Client: The target is a bacterial putative iron-only hydrogenase system regulator, or a domain of it: MNNRIGVVGIVIEDSQQVDKINDILHVHAGVIAGRMGIPHPNGRDVNVISIVVDGTTDDIGSLTGKLGVLNGVSVKSALSKKTY

The starting design is this antibody Fv: VH: EVQLVESGGGLVQPGGSLRLSCVASGFTFSSFSMNWVRQAPGKGLEWLSYIRDDSSIIYYADSVKGRFTISRDNAKNSMYLQMNSLRAEDTAVYYCVRRGYVYNGERPIRVFDSWGQGTLVTVSS VL: DIVMTQSPLSLPVTPGEPASISCRSSQSLLFIGFNFLDWYLQKPGQSPQLLIYLASNRVSGVPDRFSGSGSGTDFTLKISRVEAEDVGVYYCMQDLKGRTFGQGTRLEIK

This is the structural model for those sequences.
């Protein structure tokens, strides 16, 4: 197994992307080990979700790539150096 | 105190146009997203449009998309709704609404916190 | 647009009795672990005022006889003991994608 553990931060400024975001997260549910959402952090009109991922770099990259092409959505990841 | 004052309503024939204005005071207008909501006589509330504080994100309800245009001028503390191709079903009181927030001791949440008095638009032959 | 459907549309209530208003959405309002559903009251001659946000959170100053519950597509606003000041039209509103109000529920004292 060449899995990595990490976090993916997703900042959502355009709420019209909700359906696409939900579809992408559903398709990639197999790499999502957990999540935490915060609506309107510090009163800003955005939504943020942080997800814990466990998957190959290809699987995680597919997830972040699909999210990152959405207008008004910003995505960044931090992955473990060790594989599992 | 937050104040929102709408103007520009009136009687117009079907197919006509009107421009509504909302002048804001009592808060930093350029820090708040704004909305238009209408209420037909004796009917419920209908959200129409949203504009972000910097105008970079704009939404429309399907019922008005392509006919109505929201805009703002932060230097004048004003928001506008240009209404074209008006129909009888557009007859309503139009409200200017601020997307402010409520605070419950944990975090502020964006909600419709301040509403103007409304301006009446009547579309009739 | 997400369609919001309220029932009942008219709700006559005896003072001191409970009231319950149902709101259903055409798609789930659950996103990032939160239900993007707010409840408003429009008292006669007034602008709407927020009662409940994110399905179940009561705004400061709203009496604790008001409560919101539900998740996904089915939501409920309850008033444990209706008072005369509660008269008006209650609206649910989704705040997930665009904004959409329900048709309104007119609460009246009978």
């Amino acid at each position: 197994m060449n899995n990595r553990i990490g976090v993916v931060g997703i900042v959502i400024e355009d709420s019209q992307q909700v359906d696409k975001i939900n579809d992408i997260l559903h398709v990639h549910a197999g790499v999502i080990a957990g999540r935490m959402g915060i609506p309107h952090p510090n009163g800003r009109d955005v939504n943020v979700i942080s997800i814990v991922v466990d998957g190959t770099t290809d699987d995680i990259g597919s997830l972040t790539g699909k999210l990152g092409v959405l207008n008004g959505v910003s995505v960044k990841s931090a992955l473990s150096k060790k594989t599992y | 105190e937050v104040q929102l004052v709408e103007s520009g309503g009136g009687l117009v024939q079907p197919g006509g146009s009107l421009r509504l204005s909302c002048v804001a005071s009592g808060f930093t207008f350029s820090s708040f997203s704004m909305n238009w909501v209408r209420q037909a006589p004796g009917k419920g509330l209908e959200w129409l449009s949203y504009i972000r504080d910097d105008s970079s994100i704009i939404y429309y309800a399907d019922s008005v998309k392509g006919r109505f245009t929201i805009s703002r001028d932060n230097a004048k503390n004003s928001m506008y709704l240009q209404m074209n191709s008006l129909r009888a079903e557009d007859t309503a009181v139009y409200y200017c609404v601020r997307r402010g927030y409520v605070y419950n001791g944990e975090r502020p949440i964006r909600v419709f916190d301040s509403w103007g008095q409304g301006t009446l638009v009547t579309v009739s032959s | 647009d997400i369609v919001m459907t309220q029932s009942p549309l008219s709700l006559p209530v005896t003072p001191g009795e409970p009231a319950s208003i149902s709101c259903r959405s055409s798609q789930s309002l659950l996103f990032i672990g939160f239900n993007f559903l707010d409840w408003y009251l429009q008292k006669p001659g007034q602008s709407p005022q927020l009662l409940i946000y994110l399905a179940s959170n009561r705004v400061s100053g709203v009496p604790d006889r008001f409560s919101g519950s539900g998740s996904g597509t089915d939501f409920t606003l309850k008033i444990s003991r209706v008072e005369a000041e509660d008269v008006g039209v209650y609206y649910c509103m989704q705040d997930l994608k665009g904004r959409t109000f329900g048709q309104g529920t007119r609460l009246e004292i009978k």

Where do they meet?

Consultant: H: and L: mark heavy and light chain residues, numbered sequentially along each chain; unprefixed residues are the target's. CDR-L1 covers a largely hydrophobic surface including Val18, Ile21, Pro39 and Ile49, while CDR-H3 meets the loop from His40 to Asp45. Salt bridges join H:Arg52 to Glu13, H:Arg99 to Asp45 and L:Lys97 to Asp19. All structures and binding effects here are computed from modelled interfaces, not measured.

Client: What does H:Tyr103Lys do? That CDR-H3 tyrosine has no stable contact with the target.

Consultant: It is predicted to improve binding, so this mutant becomes the working design, our basis for comparison. The lysine has no stable contact either, leaving the gain unexplained.

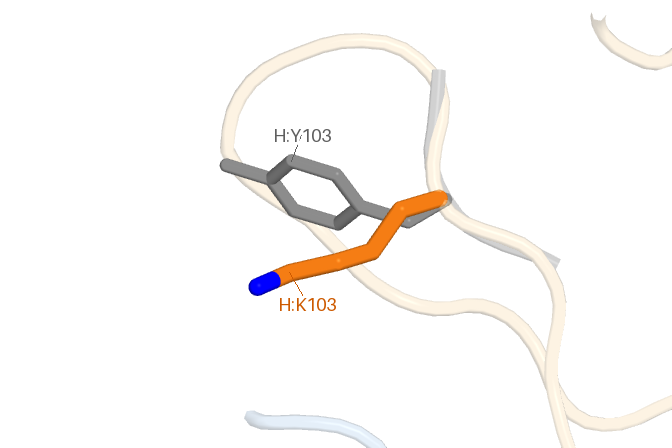
H:Tyr103Lys, with the old side chain gray and the new orange; target residues, otherwise blue, are too distant to appear. In every panel, a dashed line is a polar contact in that particular model; only those that persist from model to model count as bonds in the text.

Client: And L:Leu96Ser in CDR-L3, where leucine rests against Val18?

Consultant: Predicted binding is reduced. Serine only grazes Ser15 and Val18, and although H:Tyr59 gains packing against Asp14, a small polar group probably leaves the valine poorly covered.

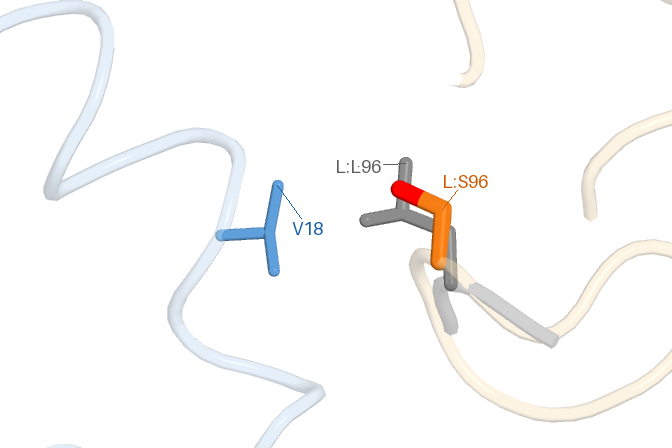
L:Leu96Ser beside target Val18.

Client: In CDR-L1, L:Ile32 lies against Gly37, Pro39, Asn47 and Ile49. What about L:Ile32Leu?

Consultant: That mutant is far less likely to bind, by the model, and has no reliable placement on the target. The two residues are isomers, so these strands may be sensitive to where the side chain branches.

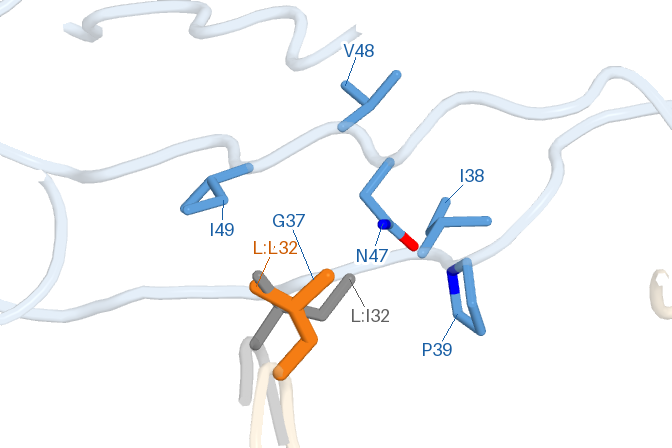
L:Ile32Leu among target Gly37, Pro39, Asn47 and Ile49.

Client: H:Arg110 in CDR-H3 packs against His40 and Asp45, hydrogen-bonds to the Gly43 backbone, and bonds to His40 through its own backbone. How does H:Arg110Leu fare?

Consultant: Predicted binding is essentially unchanged, and arginine stays. Leucine keeps the backbone bond and lies against His40, Gly43 and Asp45. The Gly43 bond goes, as does packing of H:Arg99 on Asp45 and H:Ile109 on His40. The positive charge seems dispensable here.

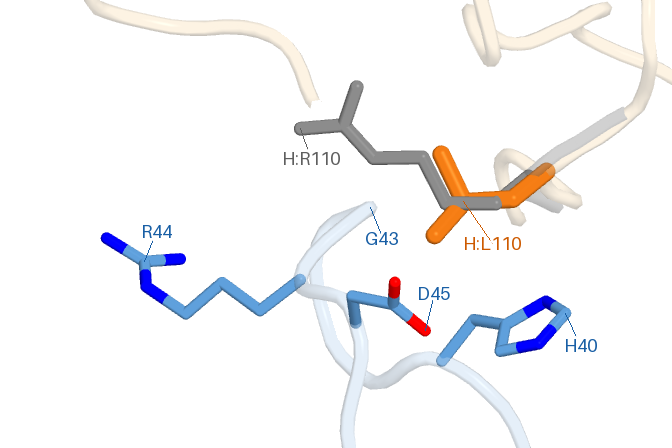
H:Arg110Leu with target His40, Gly43, Arg44 and Asp45.

Client: What happens with L:Ile32Trp, at the isoleucine touching Gly37, Pro39, Asn47 and Ile49?

Consultant: It is predicted to impair binding severely. No dependable arrangement emerges; the indole ring is plausibly too bulky to sit against the strands.

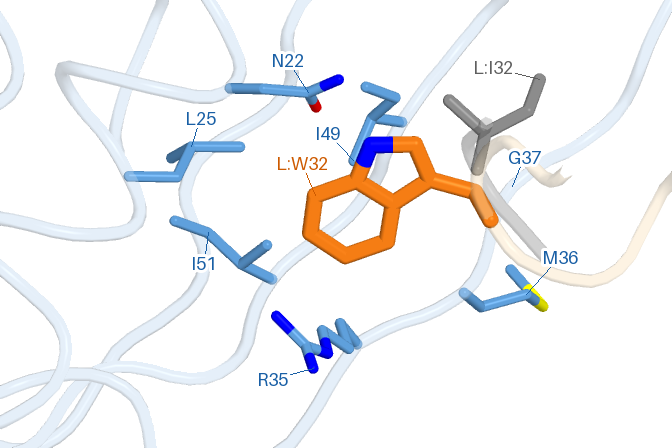
L:Ile32Trp near target Asn22, Arg35, Gly37 and Ile49.

Client: L:Phe36, also in CDR-L1, contacts Pro39 and Asn47. What about L:Phe36Leu?

Consultant: Predicted binding is sharply reduced, and the complex is too uncertain to read contacts from. Aromatic faces often stack well against proline, which leucine may be unable to imitate.

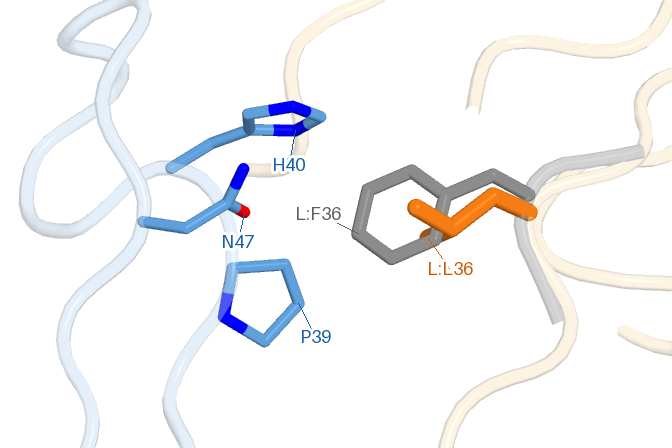
L:Phe36Leu with target Pro39, His40 and Asn47.

Client: And L:Phe34Leu, whose phenylalanine also leans on Pro39?

Consultant: By the model, it is much less likely to bind. There is no trustworthy structure, but the two results suggest that Pro39 is best enclosed by both rings.

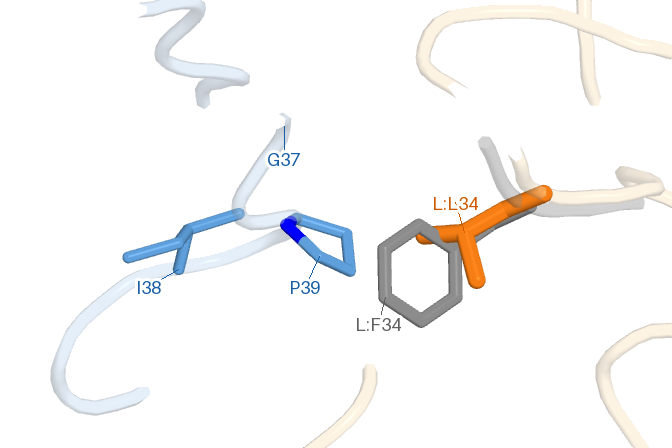
L:Phe34Leu with target Gly37, Ile38 and Pro39.

Client: L:Leu54 in CDR-L2 just brushes Pro39. What does L:Leu54Val do?

Consultant: Predicted binding falls steeply, with no well-defined complex. So faint a contact does not explain that; perhaps the leucine supports the neighbouring CDR-L1 loop.

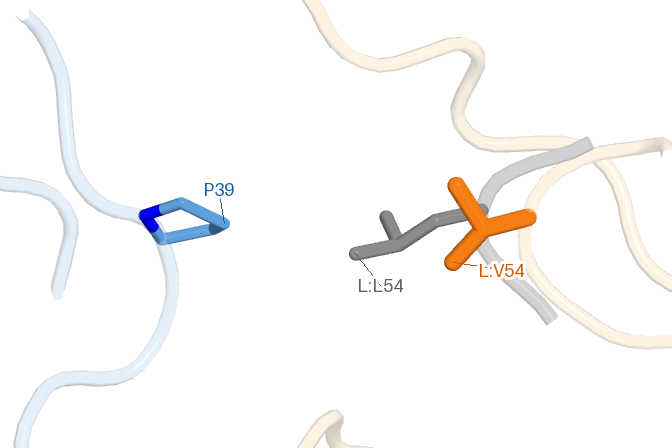
L:Leu54Val beside target Pro39.

Client: How about H:Arg110Thr, replacing the arginine that engages His40, Gly43 and Asp45?

Consultant: The mutation is predicted to impair binding. Threonine still touches His40 and bonds to the Gly43 backbone, but lacks the backbone bond to His40 and the packing against Asp45. Leucine retains both, so these may be the contacts that count.

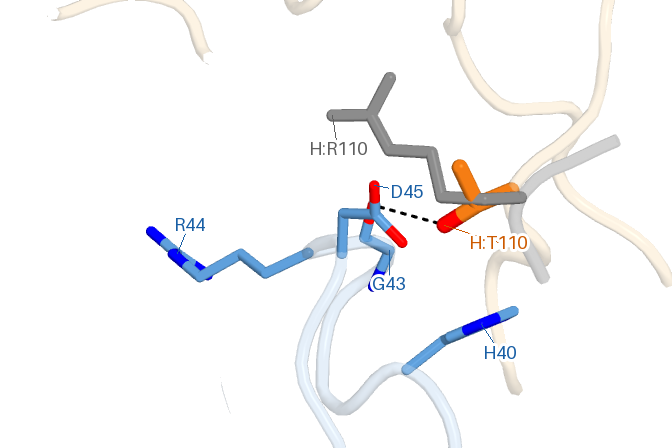
H:Arg110Thr with target His40, Gly43, Arg44 and Asp45.

Client: Nearby, H:Pro108 sits against Asn42 and Gly43. What comes of H:Pro108Leu?

Consultant: This mutant is less likely to bind, by the model. Leucine reaches the same residues, but H:Ile109 loses its packing against His40. Proline's rigid ring probably helps shape CDR-H3.

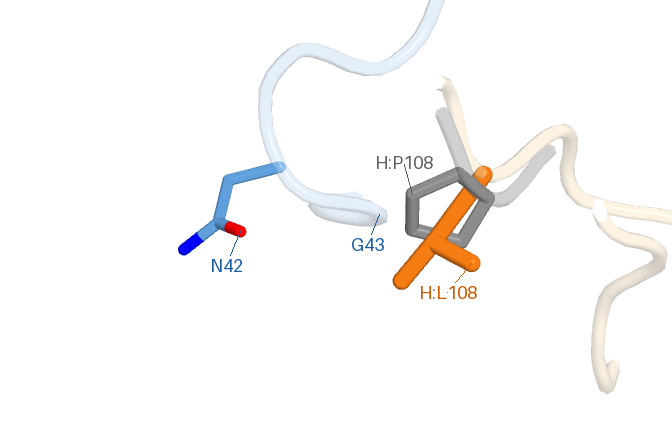
H:Pro108Leu beside target Asn42 and Gly43.

Client: And H:Arg110Gly, at that arginine facing His40, Gly43 and Asp45?

Consultant: Predicted binding is greatly reduced, and the antibody's placement becomes uncertain. Glycine offers no side chain and may loosen the loop. With leucine tolerated and threonine intermediate, this position seems to need enough bulk to lie along the target loop.

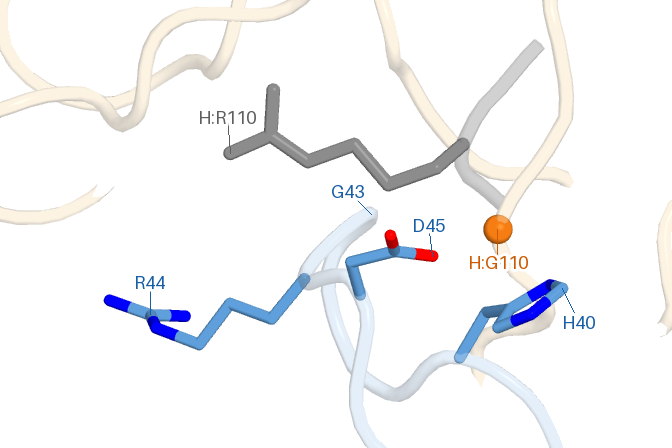
H:Arg110Gly with target His40, Gly43, Arg44 and Asp45.

Client: H:Ser33 in CDR-H1 makes glancing contact with Asp45. What about H:Ser33Gly?

Consultant: Predicted binding is improved, and the mutation joins H:Tyr103Lys in the working design. Glycine has no persistent contact, while L:Lys97 adds packing to its salt bridge with Asp19. Removing the serine side chain may let the interface settle differently.

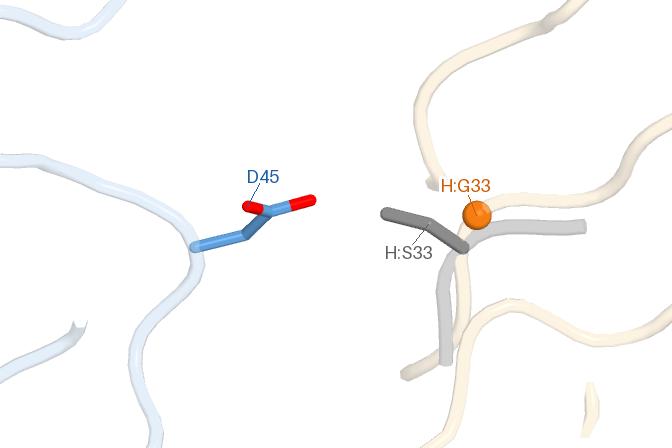
H:Ser33Gly near target Asp45.

Client: What does L:Leu96Phe do, where leucine covers Val18?

Consultant: It is predicted to impair binding badly. Yet phenylalanine still covers Val18, and L:Phe31 gains Ile49 while L:Ile32 gains Ile38. The contacts don't explain the loss, though the larger ring might strain the fit. Given the serine result, a medium hydrophobic residue seems to suit.

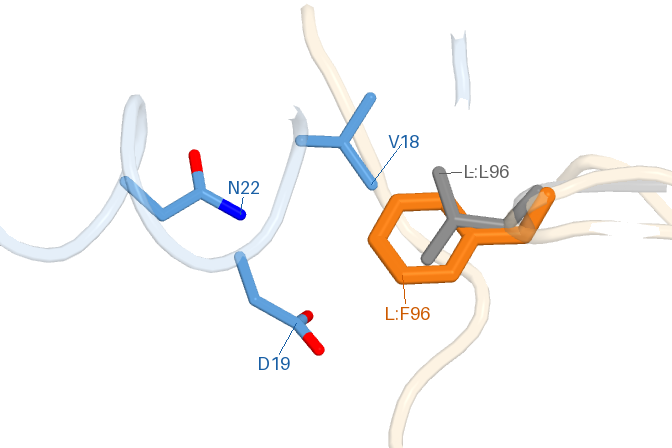
L:Leu96Phe with target Val18, Asp19 and Asn22.

Client: And L:Ile32Pro, at the isoleucine spanning Gly37, Pro39, Asn47 and Ile49?

Consultant: The model makes it less likely to bind. Proline keeps only Ile49 and adds Arg35. Around it, L:Phe31 picks up Ile49 and L:Phe34 picks up Gly37, but H:Ile109 loses Pro39. Its compact ring may fit more easily than leucine or tryptophan while covering less than isoleucine.

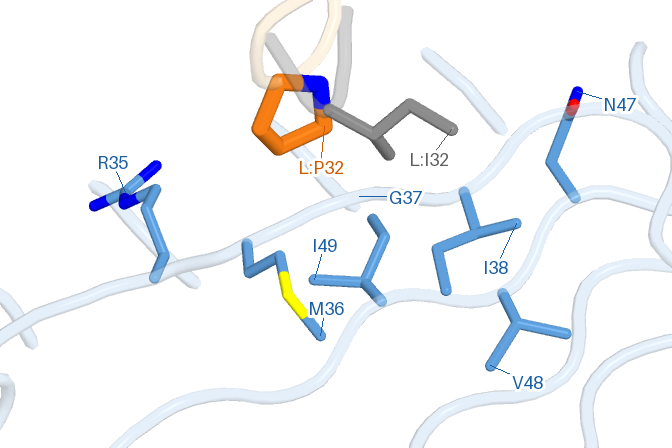
L:Ile32Pro among target Arg35, Gly37, Asn47 and Ile49.

Client: H:Gly105 in CDR-H3 has no lasting target contact. How does H:Gly105Ala fare?

Consultant: It is more likely to bind, by the model, and enters the working design. Alanine makes no lasting contact either, so any effect is presumably indirect, perhaps through a less flexible loop.

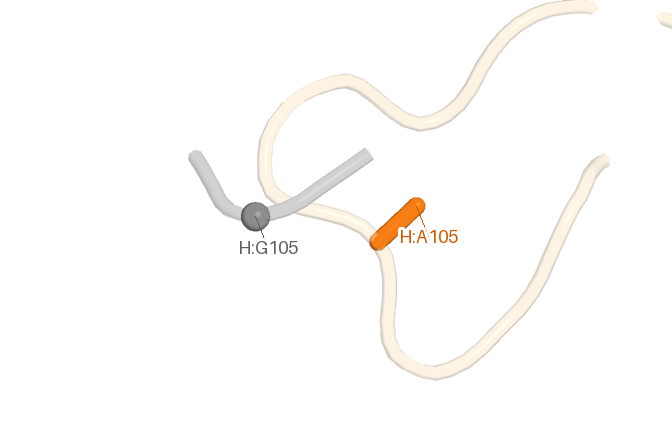
H:Gly105Ala, with no target residue close enough to draw.

Client: What about H:Arg52Asn in CDR-H2, where arginine pairs with Glu13?

Consultant: Predicted binding is strongly reduced. Asparagine has no steady partner on the target, and H:Ile57 loses its packing against Asp14. A short, neutral side chain cannot form the salt bridge, which likely anchors this edge.

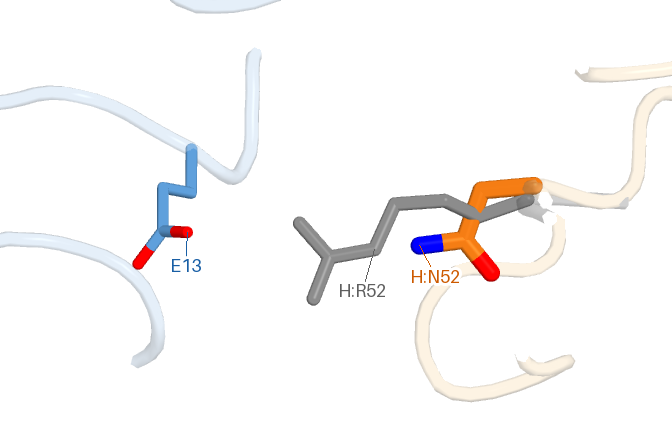
H:Arg52Asn beside target Glu13.

Client: And H:Ala105Ser, changing the new alanine, which has no regular target contact?

Consultant: Predicted binding is about the same, so alanine remains. Serine also lacks a regular contact, consistent with either small side chain restraining the loop more than glycine does.

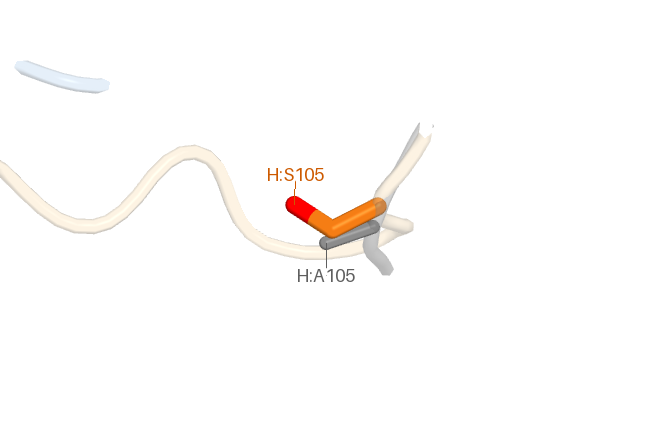
H:Ala105Ser, with no target residue near enough to show.

Client: Which design comes out best overall?

Consultant: The one carrying H:Tyr103Lys, H:Ser33Gly and H:Gly105Ala. Its interface is confidently modelled, and predicted binding is greatly improved over the start. Its sequence is: VH: EVQLVESGGGLVQPGGSLRLSCVASGFTFSSFGMNWVRQAPGKGLEWLSYIRDDSSIIYYADSVKGRFTISRDNAKNSMYLQMNSLRAEDTAVYYCVRRGYVKNAERPIRVFDSWGQGTLVTVSS VL: DIVMTQSPLSLPVTPGEPASISCRSSQSLLFIGFNFLDWYLQKPGQSPQLLIYLASNRVSGVPDRFSGSGSGTDFTLKISRVEAEDVGVYYCMQDLKGRTFGQGTRLEIK

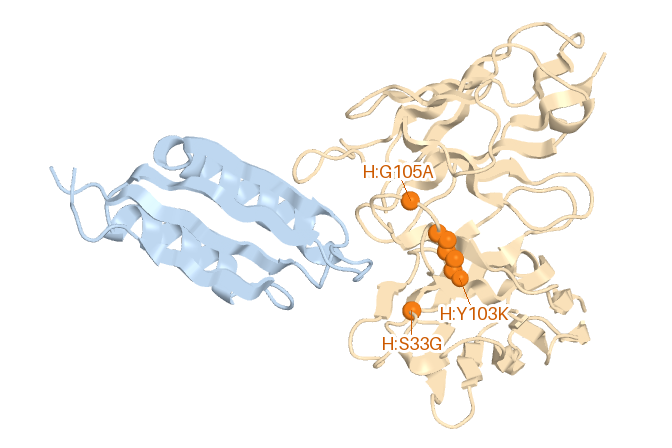
The final complex, with the target pale blue, the binder pale orange and side chains that differ from the start as orange spheres.

Client: So what does this target want from a binder?

Consultant: The predictions favor a closely fitted hydrophobic light chain surface: isoleucine at L:32 against the strands, aromatic rings at L:34 and L:36 around Pro39, leucine at L:54 nearby, and leucine at L:96 on Val18. In the heavy chain they favor arginine at H:52 for Glu13, proline at H:108, and a sizeable side chain at H:110, charged or not, that preserves the backbone bond to His40 and reaches Asp45.

L:Phe31 packing, the salt bridges of H:Arg99 and L:Lys97, and hydrogen bonds from H:Tyr50, H:Tyr59 and L:Gln27 also persist, though no mutant tests them.

The predicted gains come from positions with little or no direct contact: glycine at H:33, lysine at H:103 and alanine at H:105, where serine does about as well. The predictions argue against breaking the Glu13 salt bridge, putting a small residue at H:110, or reshaping the light chain's hydrophobic contacts, even by swaps that look conservative.